User: Here are the sequences, for a nanobody and the glycosyltransferase domain from Bacillaceae that it is meant to bind.
Target: MPKIDEGLAQHDDLISILIPLRNEERNVPGLVQSLKELHDQNIEVLFLDDHSSDQTYNLLTELTKDRKNFHVRKGKPLPANWVGKVHACHQLSALAKGDYLFL
Starting nanobody: QVQLVESGGGLVQAGGSLRLSCAASGNIRSDDDIGWYRQTPGSQRELVATIGGDLDSGAGNTNYVDSVKGRFTISGDNAKNTVYLQMSSLKPEDTAVYYCNLLRKIGSSRIFRIYWGQGTQVTVSS

Folding the sequences together gives this model.
């Protein structure tokens, strides 16, 4: 679990870990395994597949299906004038249930 | 701590207008991000529009989803610590509970505190 700098989080607080990804198929297995090893915190993990053209979405879905607190969503199409990472972060914040977000 | 209170919802006929308000209990900082979201029963909450926390600049930092572009306008009044959503040309599909939120950076650039309002109902009749 990443440390919450300047610590406003309480031990009961839900932390939503928000992970927008685009075309990261090579990194997904290691990332998911590292997140599964976080077991001391009240967390949810929200992956947003931001229009990947590779196996990112398929790998995310397969590797997270055994964890109820891991969620995978596809991003909605980007408006032409939006920077993709900023739009994905706003989509993820809409889905987060936690009071603190780690991006 | 920031508390957010939405108001201005109600029942309106299709083609009508409403103005929603999101009043913050504390100062809105220039590096905060404020958004309007909506949710129908059985669906996930969806983004509608965002505005950067420098409300007086107005010019630089509004964004809209395609379904509301040209019909909705997000704006703010820094003196009142309030963000608005002016909704025009309302459709039955806009019926939802509307929420505002505020994202505030905490120390490092990777951690945010998120505050949500309790929501205000908008119902658009055909």
């Amino acid at each position: 679990m990443p440390k919450i700098d300047e610590g406003l989080a309480q031990h009961d607080d839900l932390i939503s870990i928000l992970i927008p990804l685009r075309n990261e198929e090579r990194n997904v297995p290691g990332l998911v395994q590292s997140l599964k090893e976080l077991h001391d915190q009240n967390i949810e993990v929200l992956f947003l597949d931001d229009h990947s053209s590779d196996q990112t979405y398929n790998l995310l879905t397969e590797l997270t299906k055994d964890r109820k607190n891991f969620h995978v969503r596809k991003g909605k199409p980007l408006p032409a004038n939006w920077v993709g990472k900023v739009h994905a972060c706003h989509q993820l914040s809409a889905l987060a249930k936690g009071d603190y977000l780690f991006l | 701590q920031v508390q957010l209170v939405e108001s201005g919802g109600g029942l309106v006929q299709a083609g009508g207008s409403l103005r929603l308000s999101c009043a913050a209990s504390g100062n809105i900082r220039s590096d905060d991000d404020i958004g309007w979201y909506r949710q129908t029963p059985g669906s996930q909450r969806e983004l509608v529009a965002t505005i950067g926390g420098d409300l007086d600049s107005g010019a630089g930092n509004t964004n809209y989803v395609d379904s509301v572009k040209g019909r909705f306008t997000i704006s703010g009044d820094n003196a009142k610590n309030t963000v608005y959503l002016q909704m025009s040309s309302l459709k039955p599909e806009d019926t939802a509970v509307y929420y505002c939120n505020l994202l505030r950076k905490i120390g490092s650039s990777r951690i945010f505190r998120i505050y949500w309002g309790q929501g205000t109902q908008v119902t658009v009749s055909s």
Where do the two meet, and what holds them together?

Expert: Numbering simply runs along each chain as shown. The nanobody's CDR3 lies against the target's final stretch, D99 to L103, sharing backbone hydrogen bonds with D99, L101 and L103 through its own I114, F112 and R110. The side chains of R110 and R113 also hydrogen-bond to target backbone, at L103 and D99. Around this, the binder's framework covers a helical patch: L47 sits against W82 and H90, Q44 on L95, W116 on A94, and Y37 hydrogen-bonds to S93. The surface is mostly greasy, with polar spots. All of this, and every effect on binding discussed below, is computed; none of it has been measured.

User: Start with L103N, near the beginning of CDR3. Does the mutation reduce binding to the target?

Expert: Yes, it is predicted to reduce it, plainly, so the baseline stays as the starting design. The binder's L103 rests on target S93. With asparagine there, the model no longer settles on a trustworthy placement for the binder. A likely reason is that a polar amide is a poor substitute for a greasy side chain here.

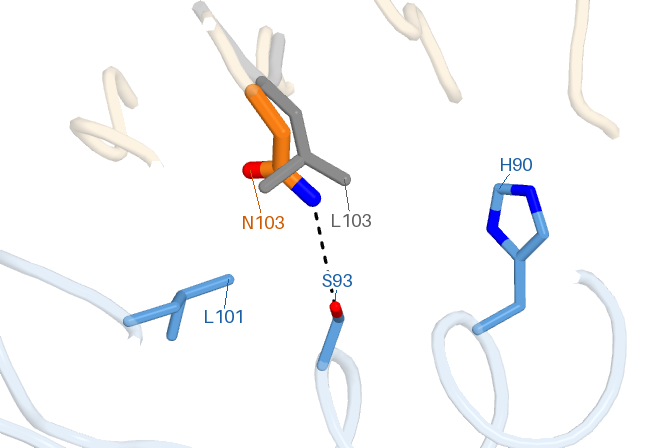
Close-up of L103N, with the old side chain in gray, the new one in orange and target residues H90, S93 and L101 in blue. The close-ups each come from a single predicted structure, whose polar contacts are dashed; the description keeps to bonds found in a majority of the models.

User: Next, I114S, near the end of CDR3. Does this variant outperform the baseline at binding?

Expert: Yes, it is predicted to outperform it, by a plain margin, and S114 joins the baseline. I114 shares a backbone hydrogen bond with target D99 and touches D99 and L101. Serine keeps the backbone bond and the contact with L101, giving up only the packing on D99. Elsewhere, the binder's D33 gains a hydrogen bond to H90 and K69 gains one to the backbone of A80, while Y37 loses its bond to S93. Perhaps a small side chain is simply enough at this spot, since the backbone does much of the work.

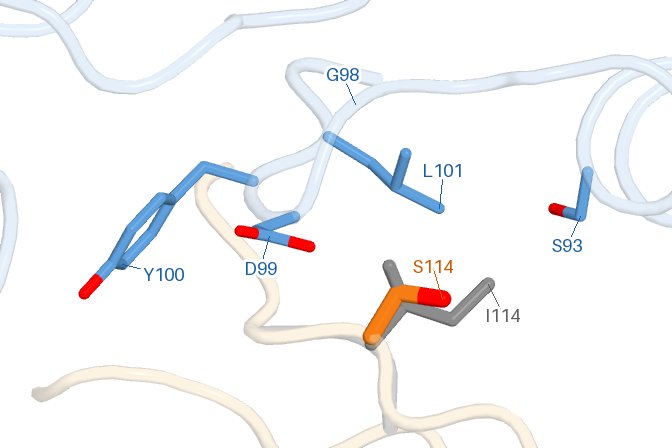
Close-up of I114S beside target residues S93, G98, D99, Y100 and L101.

User: One position earlier is R113. Is predicted binding lower or higher after R113I?

Expert: Lower, and by a large margin; the baseline is unchanged. R113 packs on target Y100 and hydrogen-bonds to it. With isoleucine, no reliable pose emerges. Isoleucine is greasy but has no side-chain group that can hydrogen-bond, which probably matters here.

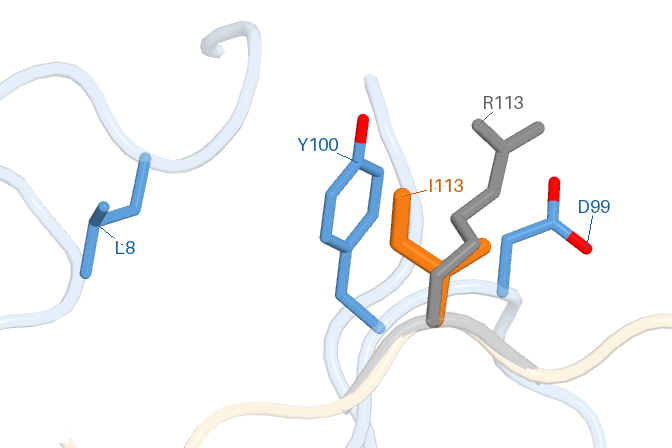
Close-up of R113I beside target residues L8, D99 and Y100.

User: Moving to CDR1, is D33L a favourable change for binding the target?

Expert: No, the prediction is plainly unfavourable, and D33 stays. In the baseline, D33 hydrogen-bonds to H90 on the target. Leucine cannot, and it finds no lasting contact of its own. Other links go too: the salt bridge from the binder's E46 to K76, K69's bond to the backbone of A80, and W116's packing on A94. New packing by the binder's L103 on target L101, and by R110 on target L103, does not make up for this. The lost polar side chain is the likeliest cause.

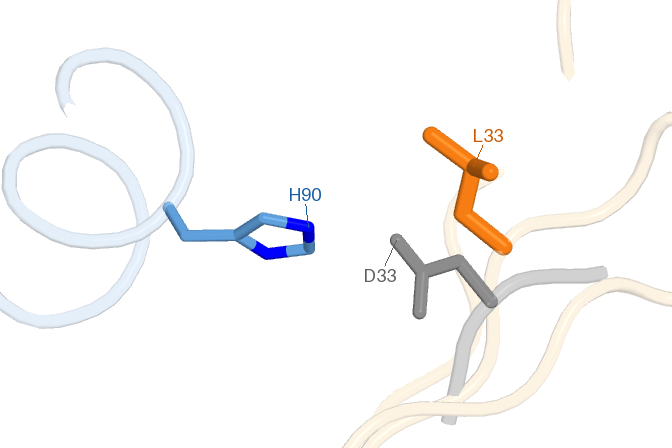
Close-up of D33L beside target residue H90.

User: Back in CDR3, evaluate the effect of I111M on the binder's affinity for the target.

Expert: Predicted affinity increases, plainly, and M111 is carried forward. I111 packs on target F102; methionine keeps that contact and adds Y100. Both side chains are greasy, but methionine is longer and more flexible, which may let it cover more of this aromatic surface.

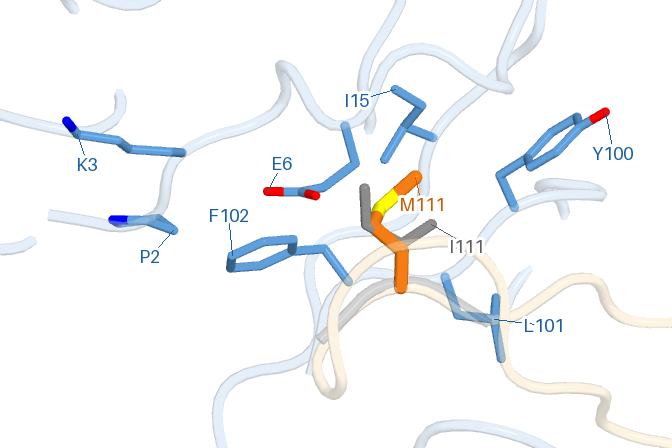
Close-up of I111M beside target residues P2, K3, E6, I15, Y100, L101 and F102.

User: With M111 and S114 in the baseline, does R113T reduce binding to the target?

Expert: Yes, the model expects a large reduction, so R113 is kept. The arginine packs on target D99 and Y100, whereas threonine only grazes them. M111 also loses its contact with Y100. Threonine is polar, so polarity alone seems not to be enough; it is probably too short to replace arginine.

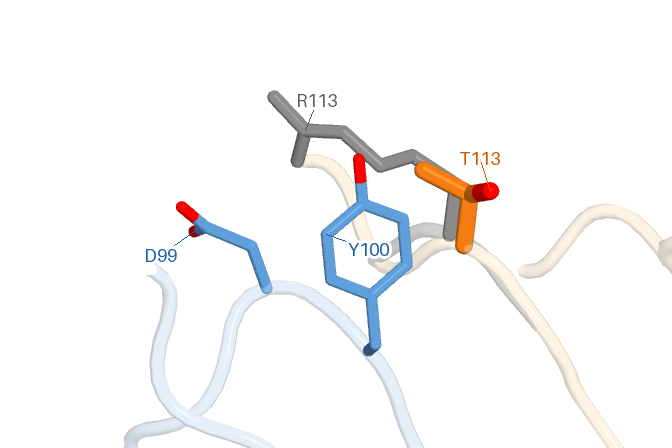
Close-up of R113T beside target residues D99 and Y100.

User: Now F112R, which swaps an aromatic residue for a charged one in the middle of CDR3. Does it outperform the baseline?

Expert: Yes, it is predicted to do so plainly, and R112 enters the baseline. The direct contacts look the same before and after: a backbone hydrogen bond with target L101 and packing on target L103. Arginine's long carbon chain can plausibly supply that packing in place of the ring. The differences lie elsewhere: T50 now packs on W82 and L55 on target L103, while D33 loses its hydrogen bond to H90. The contacts don't settle which of these matters most.

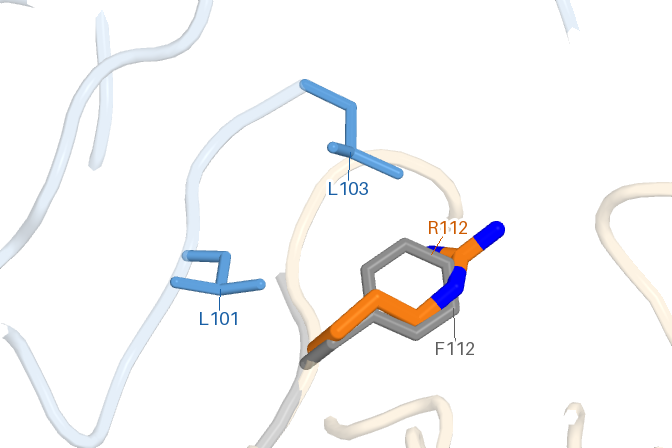
Close-up of F112R beside target residues L101 and L103.

User: Return to the binder's L103, this time with L103I. Is predicted binding lower or higher?

Expert: Lower, by a plain margin; leucine stays. In the current baseline L103 only grazes H90, S93 and L101, and isoleucine actually packs better on L101. Yet Y37's hydrogen bond to H90, T50's packing on W82 and L55's packing on target L103 all disappear. Since isoleucine is just as greasy, the shape of the side chain may count as well as its character.

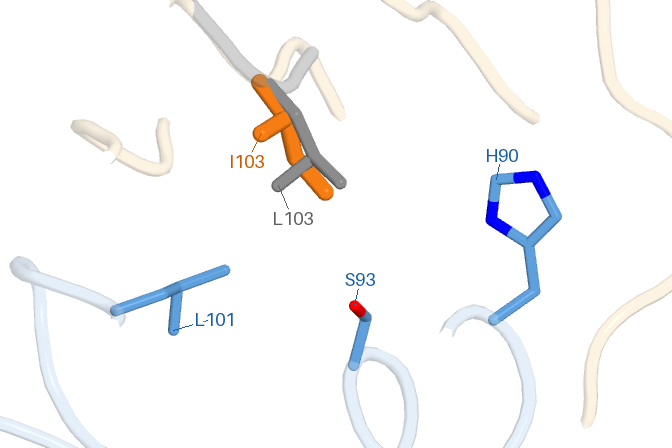
Close-up of L103I beside target residues H90, S93 and L101.

User: What about G107E, further along CDR3: is it favourable for binding?

Expert: No, it is predicted to be plainly unfavourable, and the baseline keeps G107. Neither glycine nor glutamate holds a steady contact with the target, so the direct contacts don't explain the result. What changes is around it: T50 leaves W82, L55 leaves target L103, and R113 loses its hydrogen bond to Y100. Adding bulk and negative charge to this part of the loop may disturb its neighbours.

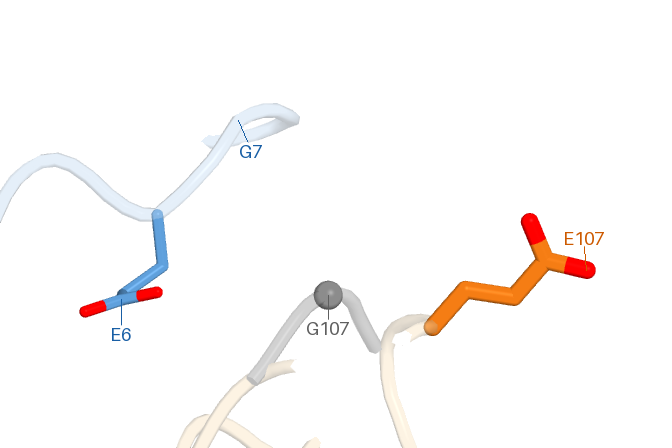
Close-up of G107E beside target residues E6 and G7.

User: Evaluate the effect of I106L, right next door, on affinity.

Expert: Predicted affinity decreases, plainly, so I106 remains. Both side chains pack on target G7 and Y100. M111 even gains a contact with I15, though L55 loses its hold on target L103. That one loss is a thin explanation, and the contacts leave the result largely unaccounted for.

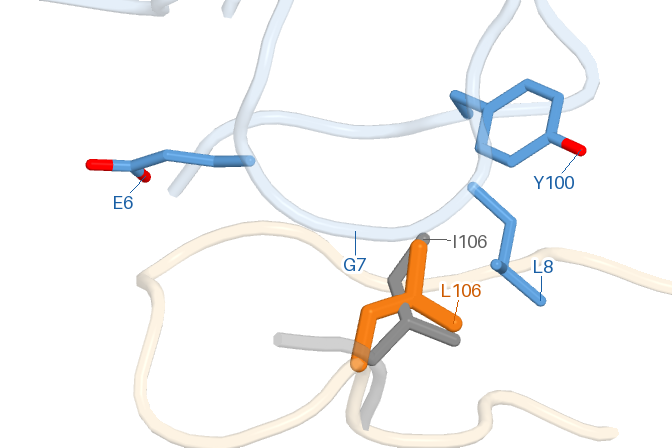
Close-up of I106L beside target residues E6, G7, L8 and Y100.

User: S114 came in earlier in place of isoleucine. Does S114Y reduce binding?

Expert: Yes, by a large margin in the prediction, and serine stays. S114 shares a backbone hydrogen bond with D99 and packs on target L101. With tyrosine, the model finds no placement it can trust. Tyrosine is far bulkier, and there is probably too little room for it.

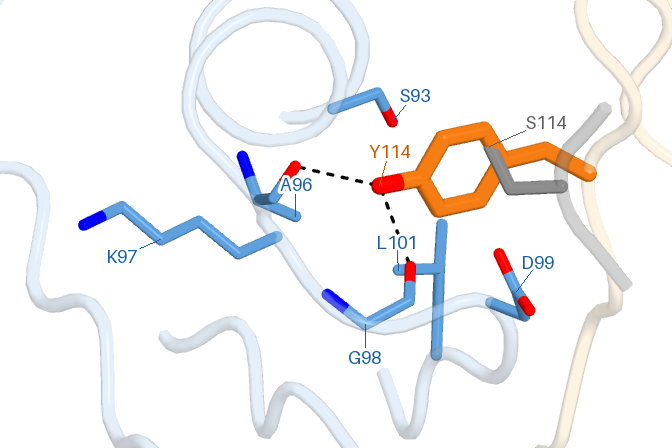
Close-up of S114Y beside target residues S93, A96, K97, G98, D99 and L101.

User: D33E keeps the negative charge in CDR1 but lengthens the side chain. Does it outperform the baseline?

Expert: No, it is predicted to underperform plainly, so D33 holds its place. The aspartate now only brushes H90, while glutamate packs on it, and I106 picks up L8. Against that, L55 loses target L103 and R113 loses its hydrogen bond to Y100. With the charge unchanged, the extra length is the natural suspect, though the contacts don't prove it.

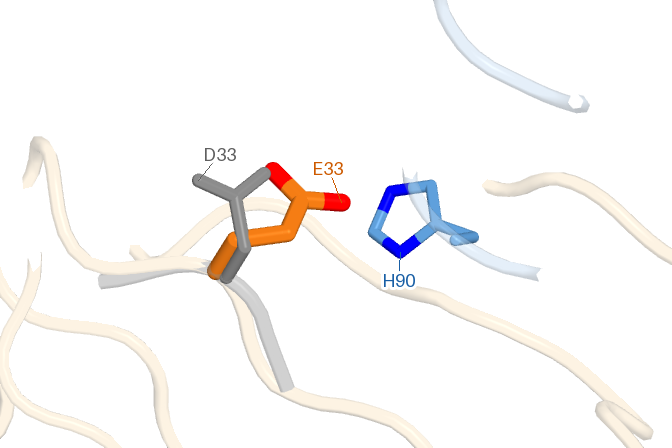
Close-up of D33E beside target residue H90.

User: Once more at the binder's L103, now L103G. Is predicted binding lower or higher?

Expert: Lower, and by a large margin; leucine is retained. Glycine has no side chain to offer, and even the light contacts with H90, S93 and L101 vanish. D33 regains its hydrogen bond to H90, but T50's packing on W82 and L55's on target L103 are lost. Losing the greasy side chain altogether is the probable cause.

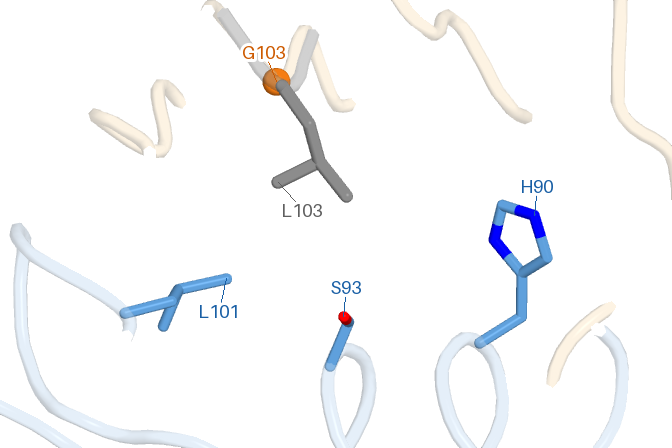
Close-up of L103G beside target residues H90, S93 and L101.

User: Is R110G, in the middle of CDR3, a favourable change?

Expert: No, it is predicted to be strongly unfavourable, and R110 stays. The arginine packs on F102, shares a backbone hydrogen bond with target L103, and adds a side-chain hydrogen bond to that residue's backbone. Glycine merely skims L101, F102 and L103. T50 and L55 also lose their contacts, while I106 gains L8. Removing a long, hydrogen-bonding side chain likely explains much of the drop.

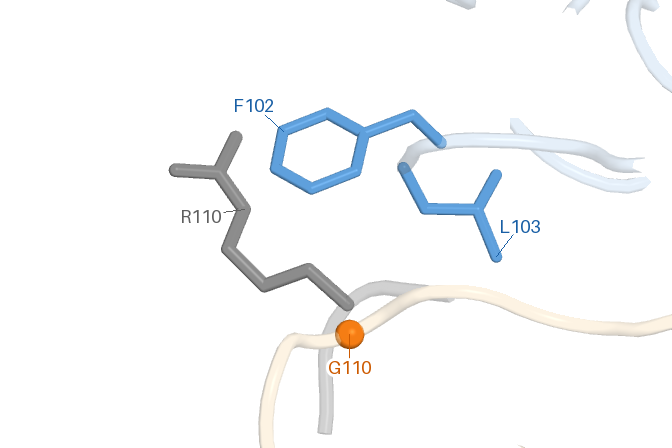
Close-up of R110G beside target residues F102 and L103.

User: L55 in CDR2 keeps coming up. Evaluate the effect of L55I on affinity.

Expert: Predicted affinity decreases, plainly, and the baseline keeps leucine. L55 packs on target L103; isoleucine makes no steady contact with the target. The two are equally greasy, so the difference probably lies in the shape of the side chain.

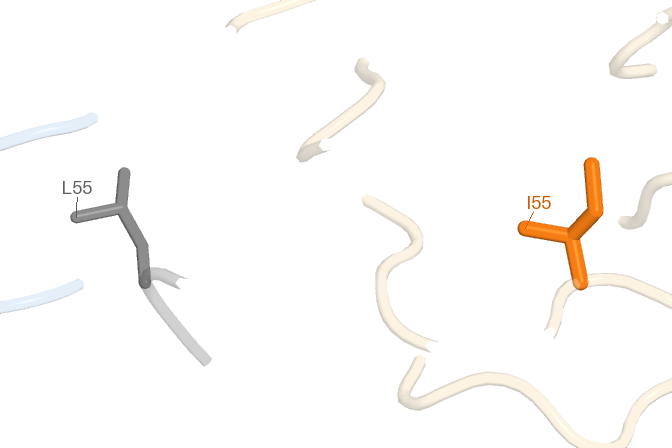
Close-up of L55I, with the old binder laid onto the new pose and no target residue close enough to be drawn.

User: And R113S, does it reduce binding to the target?

Expert: Yes, a plain reduction is predicted, and the arginine remains. R113 packs on D99 and Y100 and hydrogen-bonds to Y100; serine hardly reaches either. The binder's L103 gains packing on target L101, but that does not compensate. As with threonine, a short polar side chain is probably no stand-in for a long charged one.

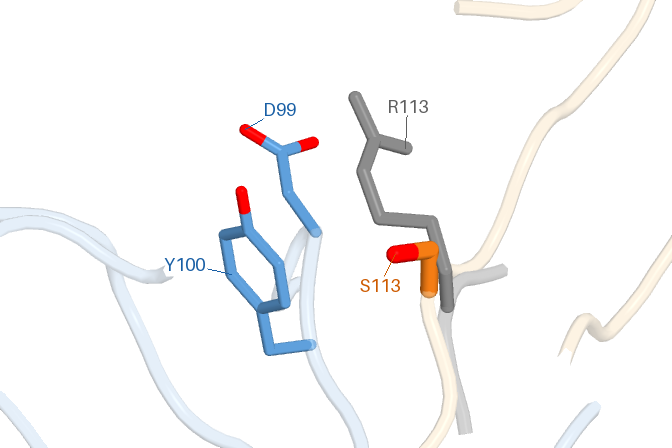
Close-up of R113S beside target residues D99 and Y100.

User: That was the last round. Which design comes out best, and what does this target want from a binder?

Expert: The best is the starting nanobody with I111M/F112R/I114S, predicted to bind far better than the original.
Final nanobody: QVQLVESGGGLVQAGGSLRLSCAASGNIRSDDDIGWYRQTPGSQRELVATIGGDLDSGAGNTNYVDSVKGRFTISGDNAKNTVYLQMSSLKPEDTAVYYCNLLRKIGSSRMRRSYWGQGTQVTVSS

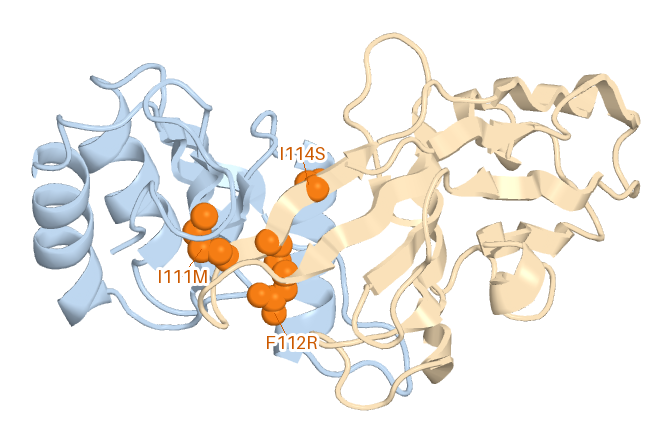
The whole final complex, with the target in pale blue, the binder in pale orange and the changed side chains as orange spheres.

The predictions favor a CDR3 that shares backbone hydrogen bonds with D99, L101 and L103 of the target, and side chains that fit around them. Positions 110 and 113 each want a long arginine: glycine fails at 110, and isoleucine, threonine and serine all fall short at 113. Position 114 wants something small, with serine ahead of isoleucine and tyrosine far behind. At 111, a flexible greasy methionine beats isoleucine against Y100 and F102. At 112, arginine beats phenylalanine, though its direct contacts don't show why.

Leucine is favored at binder positions 103 and 55, where even isoleucine does worse. Aspartate suits position 33 better than leucine or glutamate, but its hydrogen bond to H90 comes and goes, so the reason is uncertain. I106 and G107 are also best left alone, on thinner evidence. The framework's contacts with W82, H90 and A94 seem worth preserving, although no mutation tests them directly.

What to avoid, then, is shortening the arginines, putting bulk at 114, or assuming that two greasy side chains are interchangeable. Whether this nanobody really binds remains unknown.